The target is a PEP-CTERM sorting domain-containing protein from Massilia.

Target sequence: MFKPSLLIASAAAACALATGAHAEPLSREFTYTGFYHVEGGQYLPNATLYGYFDSDDRNGDGRIELSEVTSFILNSQQYVGWCGPEVFMCGLFDFSYAPGSALNFHTAWSTDPWGEGVAGGSVISGVEAKEHSYWPGGSASYTLRWTEDTMLSMSPVPEPASYGMLALGLGVLALSARRRSRS

Starting minibinder sequence: QYSKEDMLEFFEEYEEEVEDDEEKQKIILSFMVMLGLVDVEELETMAENSNDESDEVRDAYLEFLDENQ

In silico complex, binder last:
Amino acid sequence: MFKPSLLIASAAAACALATGAHAEPLSREFTYTGFYHVEGGQYLPNATLYGYFDSDDRNGDGRIELSEVTSFILNSQQYVGWCGPEVFMCGLFDFSYAPGSALNFHTAWSTDPWGEGVAGGSVISGVEAKEHSYWPGGSASYTLRWTEDTMLSMSPVPEPASYGMLALGLGVLALSARRRSRS
Amino acid sequence: QYSKEDMLEFFEEYEEEVEDDEEKQKIILSFMVMLGLVDVEELETMAENSNDESDEVRDAYLEFLDENQ
């Protein structure tokens, strides 16, 4: 009996290859350096804001809109999907990226306001990064403001050490296959 | 993760739950502005067009912000 499922799988694979030609992953890491510290009343030339994003560039033109972002990390905080255990709510409210390092974003996070205190933060690229806390009997703010001297460094995301882990994994599989083939 | 609208809705619900606590309402309003969920101009419009007692808190908050221009 002929197995028609093999022919169907071959046709599906060919179609998938053809349809995938436009969509491309795009990832960038970025560092802003040098901010005016509002509460301290001074410029901090070594203050940094570090992040990176992953996206699916649907048409391959290097332009990314908010709906195409699959991960956005800023100062070790994720803003797409699960916010992690340390914050109650977070969001990426605005995002755009275009060739020439044109990057815009707006992030926000908050602890649970139903408790005795509340803390939160917001970053609007090119404007300010702000954190504020309230608790019984006090509050605190920390505000970094963009200036004309604030510098942006942006690059493709470096390959992780996954090549080493992939090579190790392939080596284990090869050893396992060699051992089993002798029986 | 939350959209801007979902976070705004959450803070609005909390504001309603603490409507008898003026100090907490001011804290929540300041957070809504700080997080970018509303802007000061929206609060001014809401306060000008309402006869609700909760708008007195918004008016007091807006007056405080004007002092810090």

All structures and binding effects described here are computed predictions, and none has been measured.

Trial 1 makes the replacement I28M in the binder's second helix, where Ile28 only grazes Pro113 in a target loop. Predicted binding is unchanged. Methionine rests more fully against Pro113, but this extra nonpolar contact apparently adds little. The starting design remains the current lead.

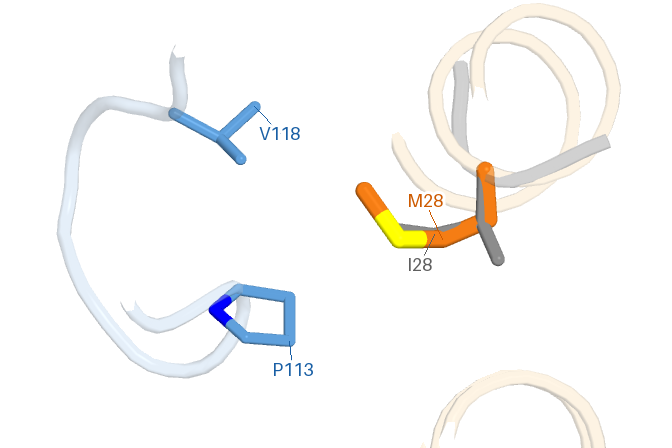
I28M near target Pro113 and Val118, with the old side chain in gray, the new one in orange and target residues in blue. Dashes in these pictures mark polar contacts in a single prediction; only those that persist from model to model count as bonds in the text.

Trial 2 tests K4R in the first helix, where the binder's Lys4 lies against target Phe93. The replacement is predicted to be tolerated. Arginine keeps that contact and forms a salt bridge with target Asp94. Water competes for charged groups at a protein surface, which may explain why the ion pair brings no clear gain. Lys4 stays.

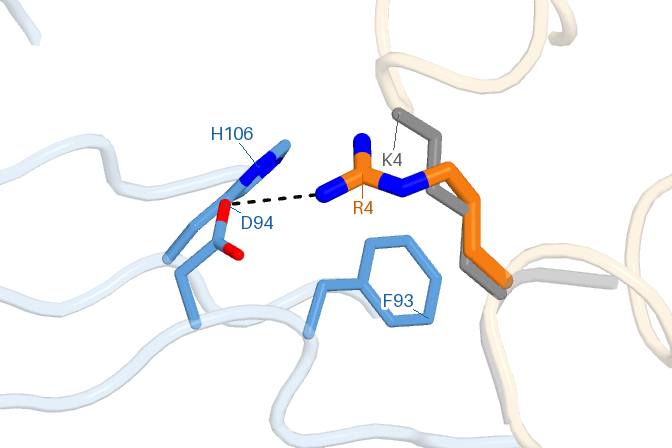
K4R with target Phe93, Asp94 and His106.

Trial 3 combines K4E/F11M/I27A. In the binder, Lys4 touches target Phe93, Phe11 covers target Met89, Ser110 and Pro113, and Ile27 meets target Tyr134. Predicted affinity decreases sharply, and the variant is set aside. It cannot be placed reliably on the target, so its contacts are unknown. Reversing a charge near target Asp94, removing an aromatic ring and shortening a hydrophobic side chain could each contribute.

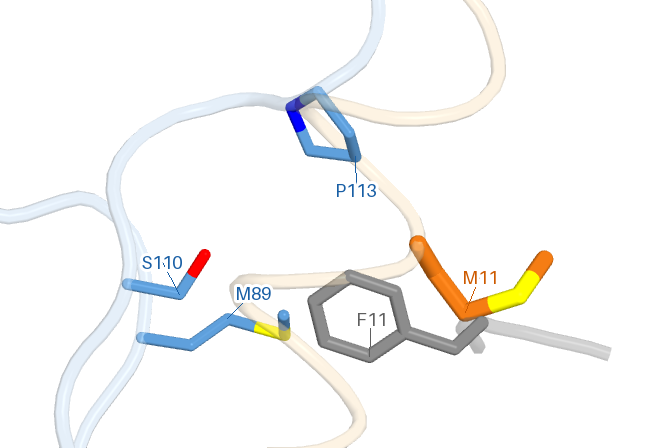
F11M with target Met89, Ser110 and Pro113, the variant being laid onto the earlier design's pose.

Trial 4 introduces F31M in the second helix. The binder's Phe31 spans target strand residues Val118, Ala119, Gly120, His132 and Tyr134. The variant is expected to be a stronger binder and becomes the current lead. Met31 retains only the contacts with Val118, Ala119 and Tyr134, but others appear elsewhere: binder Met7 reaches target Trp109, binder Ser30 meets target Tyr134, and binder Lys24 hydrogen-bonds to the backbone of target Gly115. A flexible side chain probably lets the helix settle against the strands better than a rigid ring does.

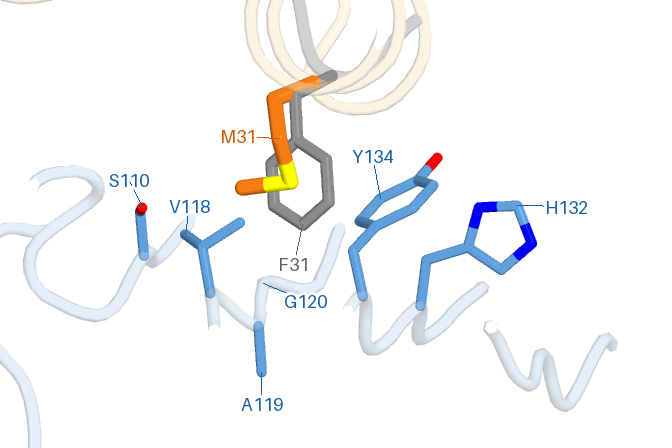
F31M with target Ser110, Val118, Ala119, Gly120, His132 and Tyr134.

Trial 5 places Q1M at the binder's N-terminus. Gln1 lies along target Val80 and Gly81 and hydrogen-bonds to the Gly81 backbone. The change is predicted to be harmless. Met1 touches only Gly81 and lacks the hydrogen bonds, suggesting that they are dispensable, at least with a neutral side chain here. With no gain, Gln1 is retained.

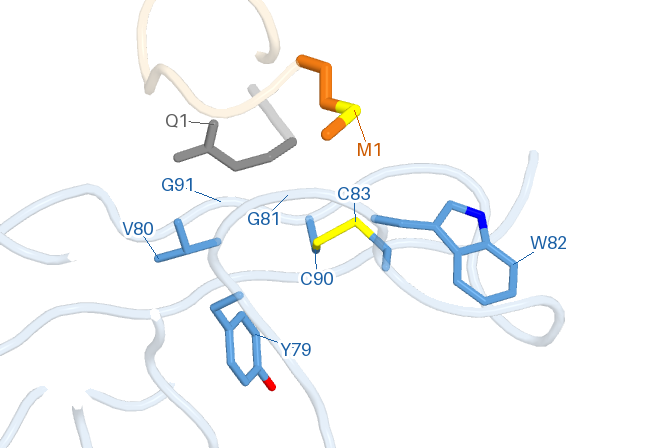
Q1M beside target residues Tyr79 to Cys83, Cys90 and Gly91.

In trial 6, I27V alters the second-helix residue that leans on target Tyr134. Predicted affinity stays about level. Valine maintains the contact and, like isoleucine, branches at the β-carbon, so the missing methyl group seems unimportant. The current lead keeps Ile27.

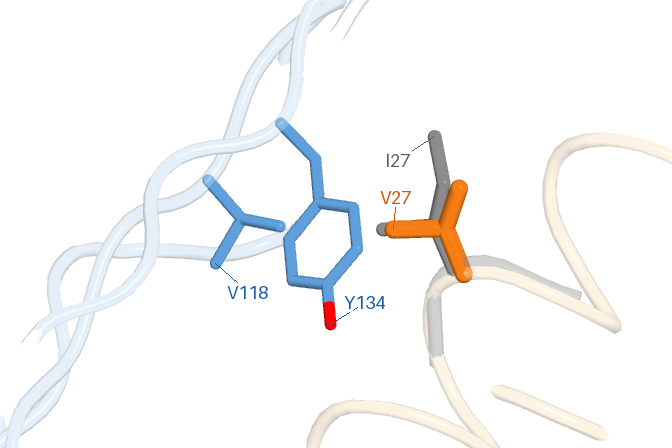
I27V with target Val118 and Tyr134.

Trial 7 applies Y2F/K24V/I27F. Binder Tyr2 touches target Met89 and shares a backbone hydrogen bond with target Cys90, Lys24 bonds to the backbone of target Gly115, and Ile27 contacts target Tyr134. The combination is predicted to be severely damaging and is dropped. No dependable bound arrangement emerges. Valine cannot reproduce lysine's side-chain hydrogen bonding, and phenylalanine may be too bulky at position 27, but neither is tested alone.

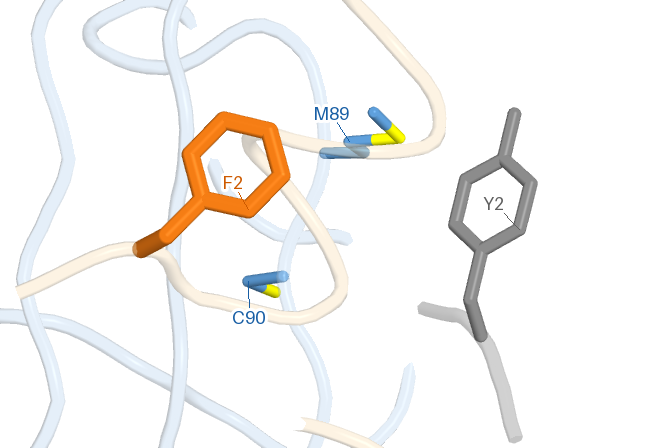
Y2F with target Met89 and Cys90, the variant being laid onto the earlier design's pose.

Trial 8 tests Q1E/S3E/M34S. Binder Gln1 engages target Val80 and Gly81, Ser3 brushes target Phe93, and Met34 in the second helix stretches across target Gly120, Gly121, Lys130 and His132. Predicted binding is reduced, and the current lead stands. Glu1 and Glu3 behave much like the residues they replace, whereas Ser34 reaches only His132. Binder Glu23 gains contact with target Pro136 and Gly137, and binder Ile27 with target Trp135, while binder Met7 leaves target Trp109. Uncovering the glycine-rich surface beneath position 34 is a plausible cause, although the added negative charges may also matter.

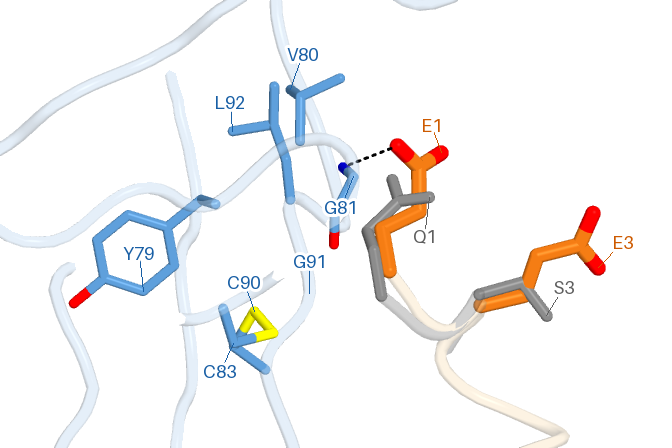
Q1E and S3E with target residues including Val80, Gly81, Cys90 and Leu92.

Trial 9 brings together Y2K/E15L/E53I. Binder Tyr2 contacts target Met89 and pairs with the backbone of target Cys90, while Glu15 in the first helix and Glu53 in a loop have no lasting contact with the target. Predicted affinity increases, making this variant the current lead. Lys2 preserves the interactions of tyrosine, and Leu15 and Ile53 stay off the interface. Binder Met7, Ser30 and Met31 gain, respectively, contact with target Cys90, a backbone hydrogen bond to Tyr134 and contact with Gly120. Binder Met7, Phe11 and Leu35 lose target Trp109, Ser110 and Gly121, respectively. Making this acidic binder less negative, or subtly adjusting its fold, might help, but no single replacement can be credited.

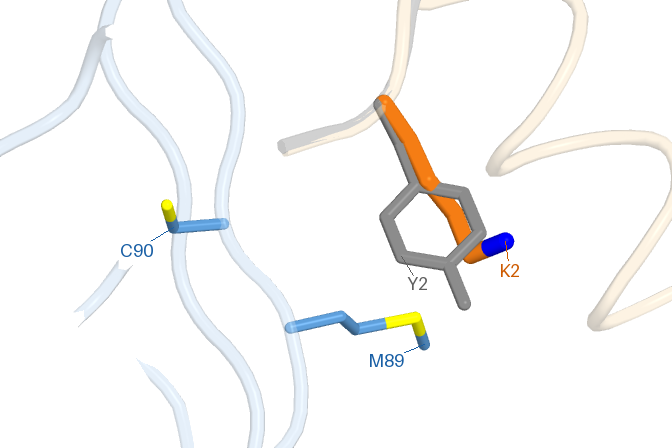
Y2K with target Met89 and Cys90.

Trial 10 makes K2Y/Q25L/E44R. Binder Lys2 engages target Met89 and Cys90, whereas Gln25 and Glu44, in the second and third helices, have no persistent target partner. This set is predicted to be harmful and is not kept. Tyr2 makes the same contacts as lysine, and Leu25 and Arg44 remain clear of the target, so the contacts do not explain the result. It is compatible with a preference for Lys2, but the accompanying replacements leave that open.

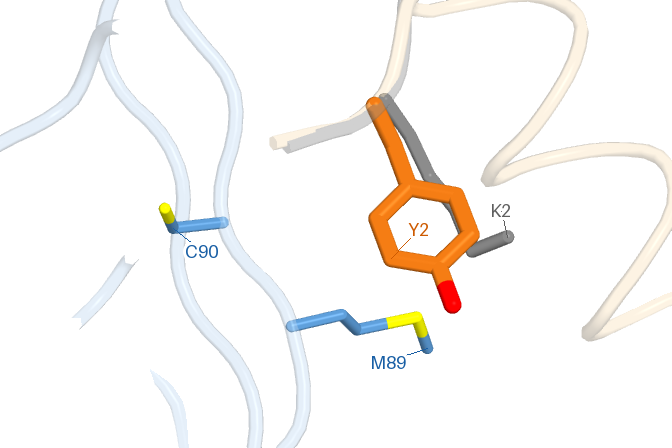
K2Y with target Met89 and Cys90.

Trial 11 examines Q1W/I27Q/I28P. Binder Gln1 adjoins target Val80 and Gly81, Ile27 now rests on target Tyr134 and Trp135, and Ile28 skims target Pro113. The variant is expected to be a much weaker binder and is discarded. Trp1 adds contacts with target Tyr79, Cys90 and Gly91, and binder Phe10 and Leu35 also gain contacts. However, Gln27 loses Trp135, binder Lys24 loses its hydrogen bonds to the target backbone at Pro113 and Gly115, and binder Ser30 loses its bond to Tyr134. Proline lacks a backbone NH and may distort the second helix, which would fit the losses on either side of it, though its effect is not isolated.

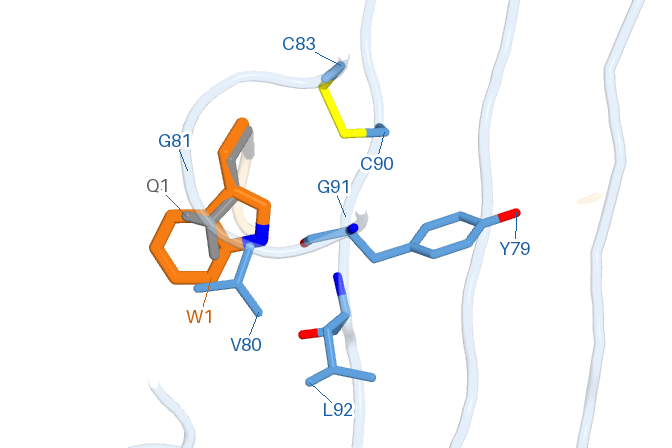
Q1W with target residues including Tyr79, Val80, Gly81, Cys90 and Gly91.

Trial 12 tests Q1K alone, replacing the glutamine that lies on target Val80 and hydrogen-bonds to Gly81. Predicted affinity decreases, so Gln1 remains. Lys1 makes only glancing contact with Gly81. Because methionine gave up the hydrogen bonds without a predicted penalty in an earlier lead, their loss is unlikely to be the whole reason. A positive side chain may be unwelcome here, perhaps especially beside the binder's Lys2.

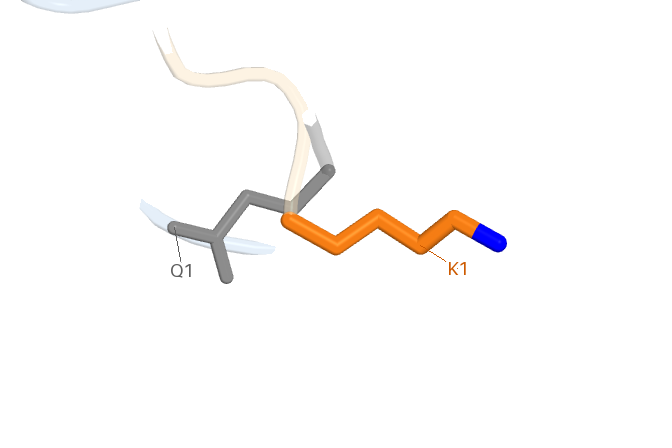
Q1K, with the old binder laid onto the new pose and no target residue near enough to be drawn.

Trial 13 introduces L35Y in the second helix. The binder's Leu35 sits on target Ala108, and its backbone hydrogen-bonds to target His106. Predicted binding is greatly reduced, and leucine is kept. Tyr35 preserves both interactions, extends to target Ser110, Gly120 and Gly121, and hydrogen-bonds to Ser110 and the Trp109 backbone. Meanwhile, binder Ser30 loses target Tyr134, and binder Met7 trades target Cys90 for Ala108. The larger ring probably wedges the helix away from its preferred position, so a richer set of local contacts can accompany a poorer overall fit.

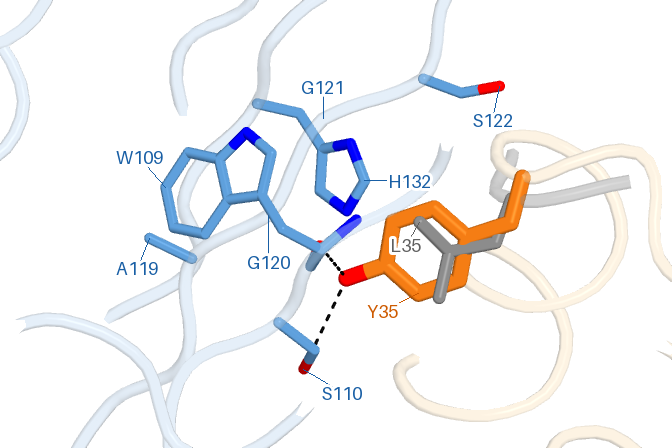
L35Y with target Trp109, Ser110, Ala119 to Ser122 and His132.

Trial 14 combines F10Y/I28V/M34F. Binder Phe10 nestles against target Phe88, Met89 and Pro113, Ile28 lightly touches Pro113, and Met34 covers target Gly120, Gly121, Lys130 and His132. These replacements are predicted to be damaging together and are not carried forward. Tyr10 and Val28 keep the previous contacts, while Phe34 exchanges target Gly120 for Glu131. Binder Ser30 loses its hydrogen bond to target Tyr134, and binder Leu35 leaves target Ala108. A rigid ring at position 34 may displace the helix, although the other replacements cannot be cleared.

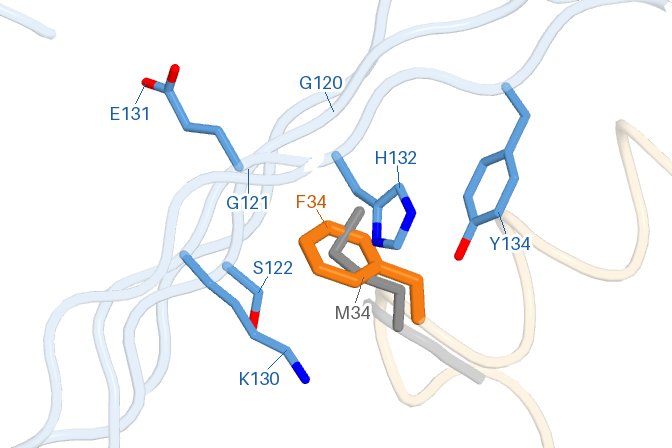
M34F with target Gly120 to Ser122, Lys130 to His132 and Tyr134.

Trial 15 applies K24D/S30A/E42A. Binder Lys24 hydrogen-bonds to the backbone of target Pro113 and Gly115, Ser30 touches and hydrogen-bonds to target Tyr134, and Glu42 in the third helix has no regular partner on the target. The result is expected to be a weaker binder, leaving the current lead in place. Asp24 disengages, Ala30 only skims Tyr134, Ala42 stays uninvolved, and binder Met31 loses target Gly120. Aspartate cannot donate hydrogen bonds to backbone carbonyls and may be repelled by target Glu116. That is a likely cost, though it cannot be separated from the loosened contact at position 30.

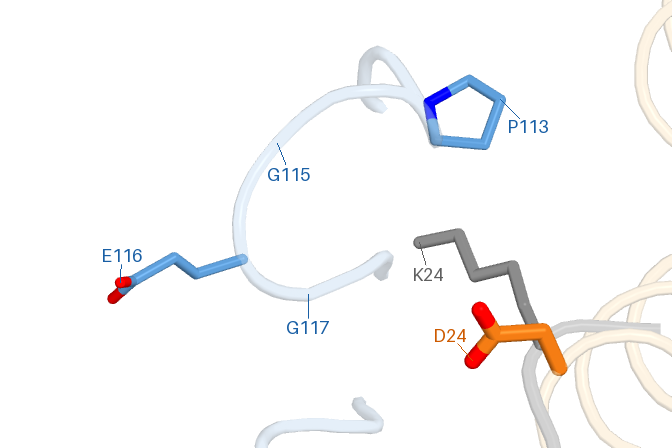
K24D with target Pro113, Gly115, Glu116 and Gly117.

Trial 16 tests M7V in the first helix, where the binder's Met7 lies across target Met89, Cys90 and Phe93. The replacement is predicted to be harmful, and Met7 stays. Valine keeps Met89 and Phe93 but no longer reaches Cys90, and binder Lys2 loses its contact with Met89. The shorter, branched side chain probably fills this hydrophobic patch less completely and also suits a helix less well.

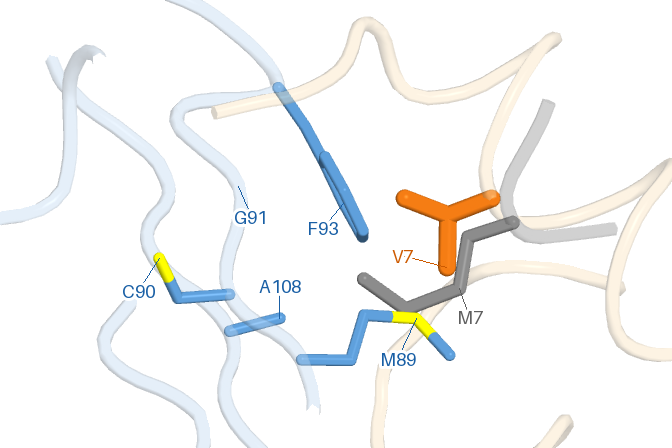
M7V with target Met89, Cys90, Gly91, Phe93 and Ala108.

Trial 17 makes F11P in the same helix, where the binder's Phe11 bridges target Met89 and Pro113. Predicted affinity decreases steeply, and the variant is rejected. Its position on the target is too uncertain to assign contacts. Proline removes the aromatic surface and interrupts helical hydrogen bonding, and either effect could be responsible.

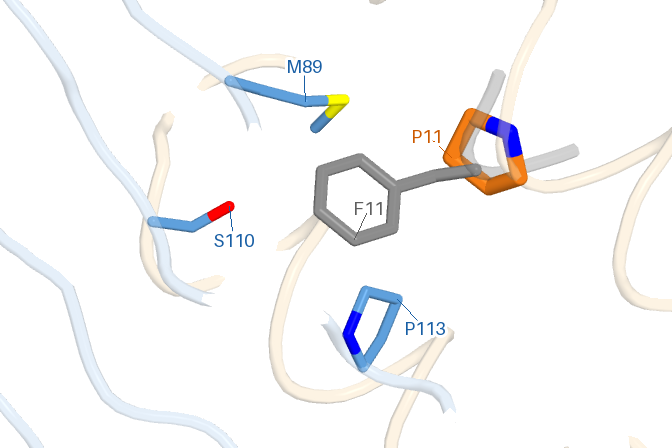
F11P with target Met89, Ser110 and Pro113.

Trial 18 introduces I27L, changing the binder residue that rests on target Tyr134 and Trp135. Predicted binding is reduced, so isoleucine is retained. Leucine keeps both contacts and adds target Pro136, so lost contact is not the explanation. Since valine was tolerated in an earlier lead, this site may prefer a compact β-branched shape.

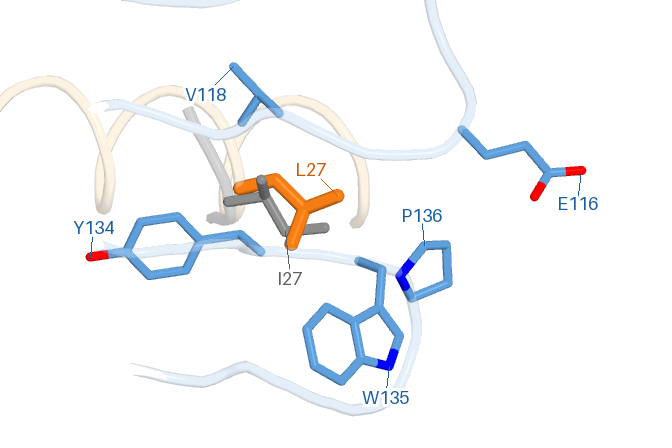
I27L with target Glu116, Val118, Tyr134, Trp135 and Pro136.

The best design overall comes from trial 9 and carries Y2K/E15L/F31M/E53I. It is expected to be a much stronger binder than the starting design, and its interface is modelled with confidence.

Final sequence: QKSKEDMLEFFEEYLEEVEDDEEKQKIILSMMVMLGLVDVEELETMAENSNDISDEVRDAYLEFLDENQ

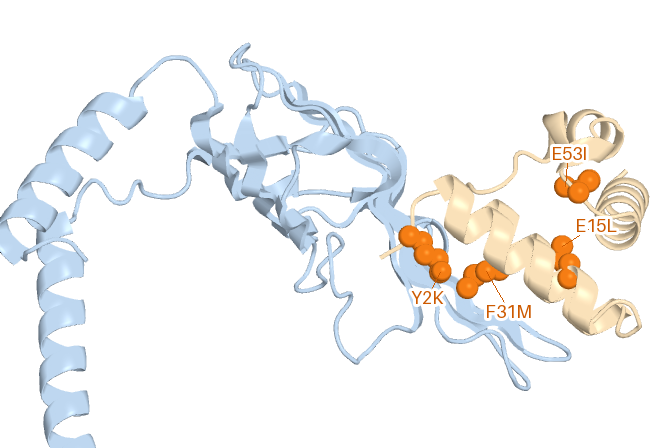
The final complex, with the target in pale blue, the binder in pale orange and side chains that differ from the start as orange spheres.

Against this target, the predictions favor two helices presenting closely fitted, mostly hydrophobic side chains. On the binder's first helix, long Met7 covers target Met89, Cys90 and Phe93, while aromatic Phe10, Phe11 and Tyr14 line target Phe88, Met89, Pro113 and Trp114. Tyr14 is untested, and Phe10 is varied only in combination. On the second helix, the predictions favor a β-branched residue at position 27 against target Tyr134, flexible methionine at 31 and leucine at 35 over the small residues of the target strands. Met34 also appears suitable, on evidence from combined replacements.

Polar contacts frame these patches: the backbone of binder residue 2 pairs with target Cys90, binder Lys24 bonds to the target backbone at Pro113 and Gly115, and binder Ser30 bonds to target Tyr134. Position 1 accepts glutamine or methionine, and position 4 lysine or arginine. The predictions disfavor lysine at 1, valine at 7, leucine at 27, aromatic rings at 31, 35 and possibly 34, and proline within the binding helices. They favor side chains that leave both helices well seated over those that merely add contacts.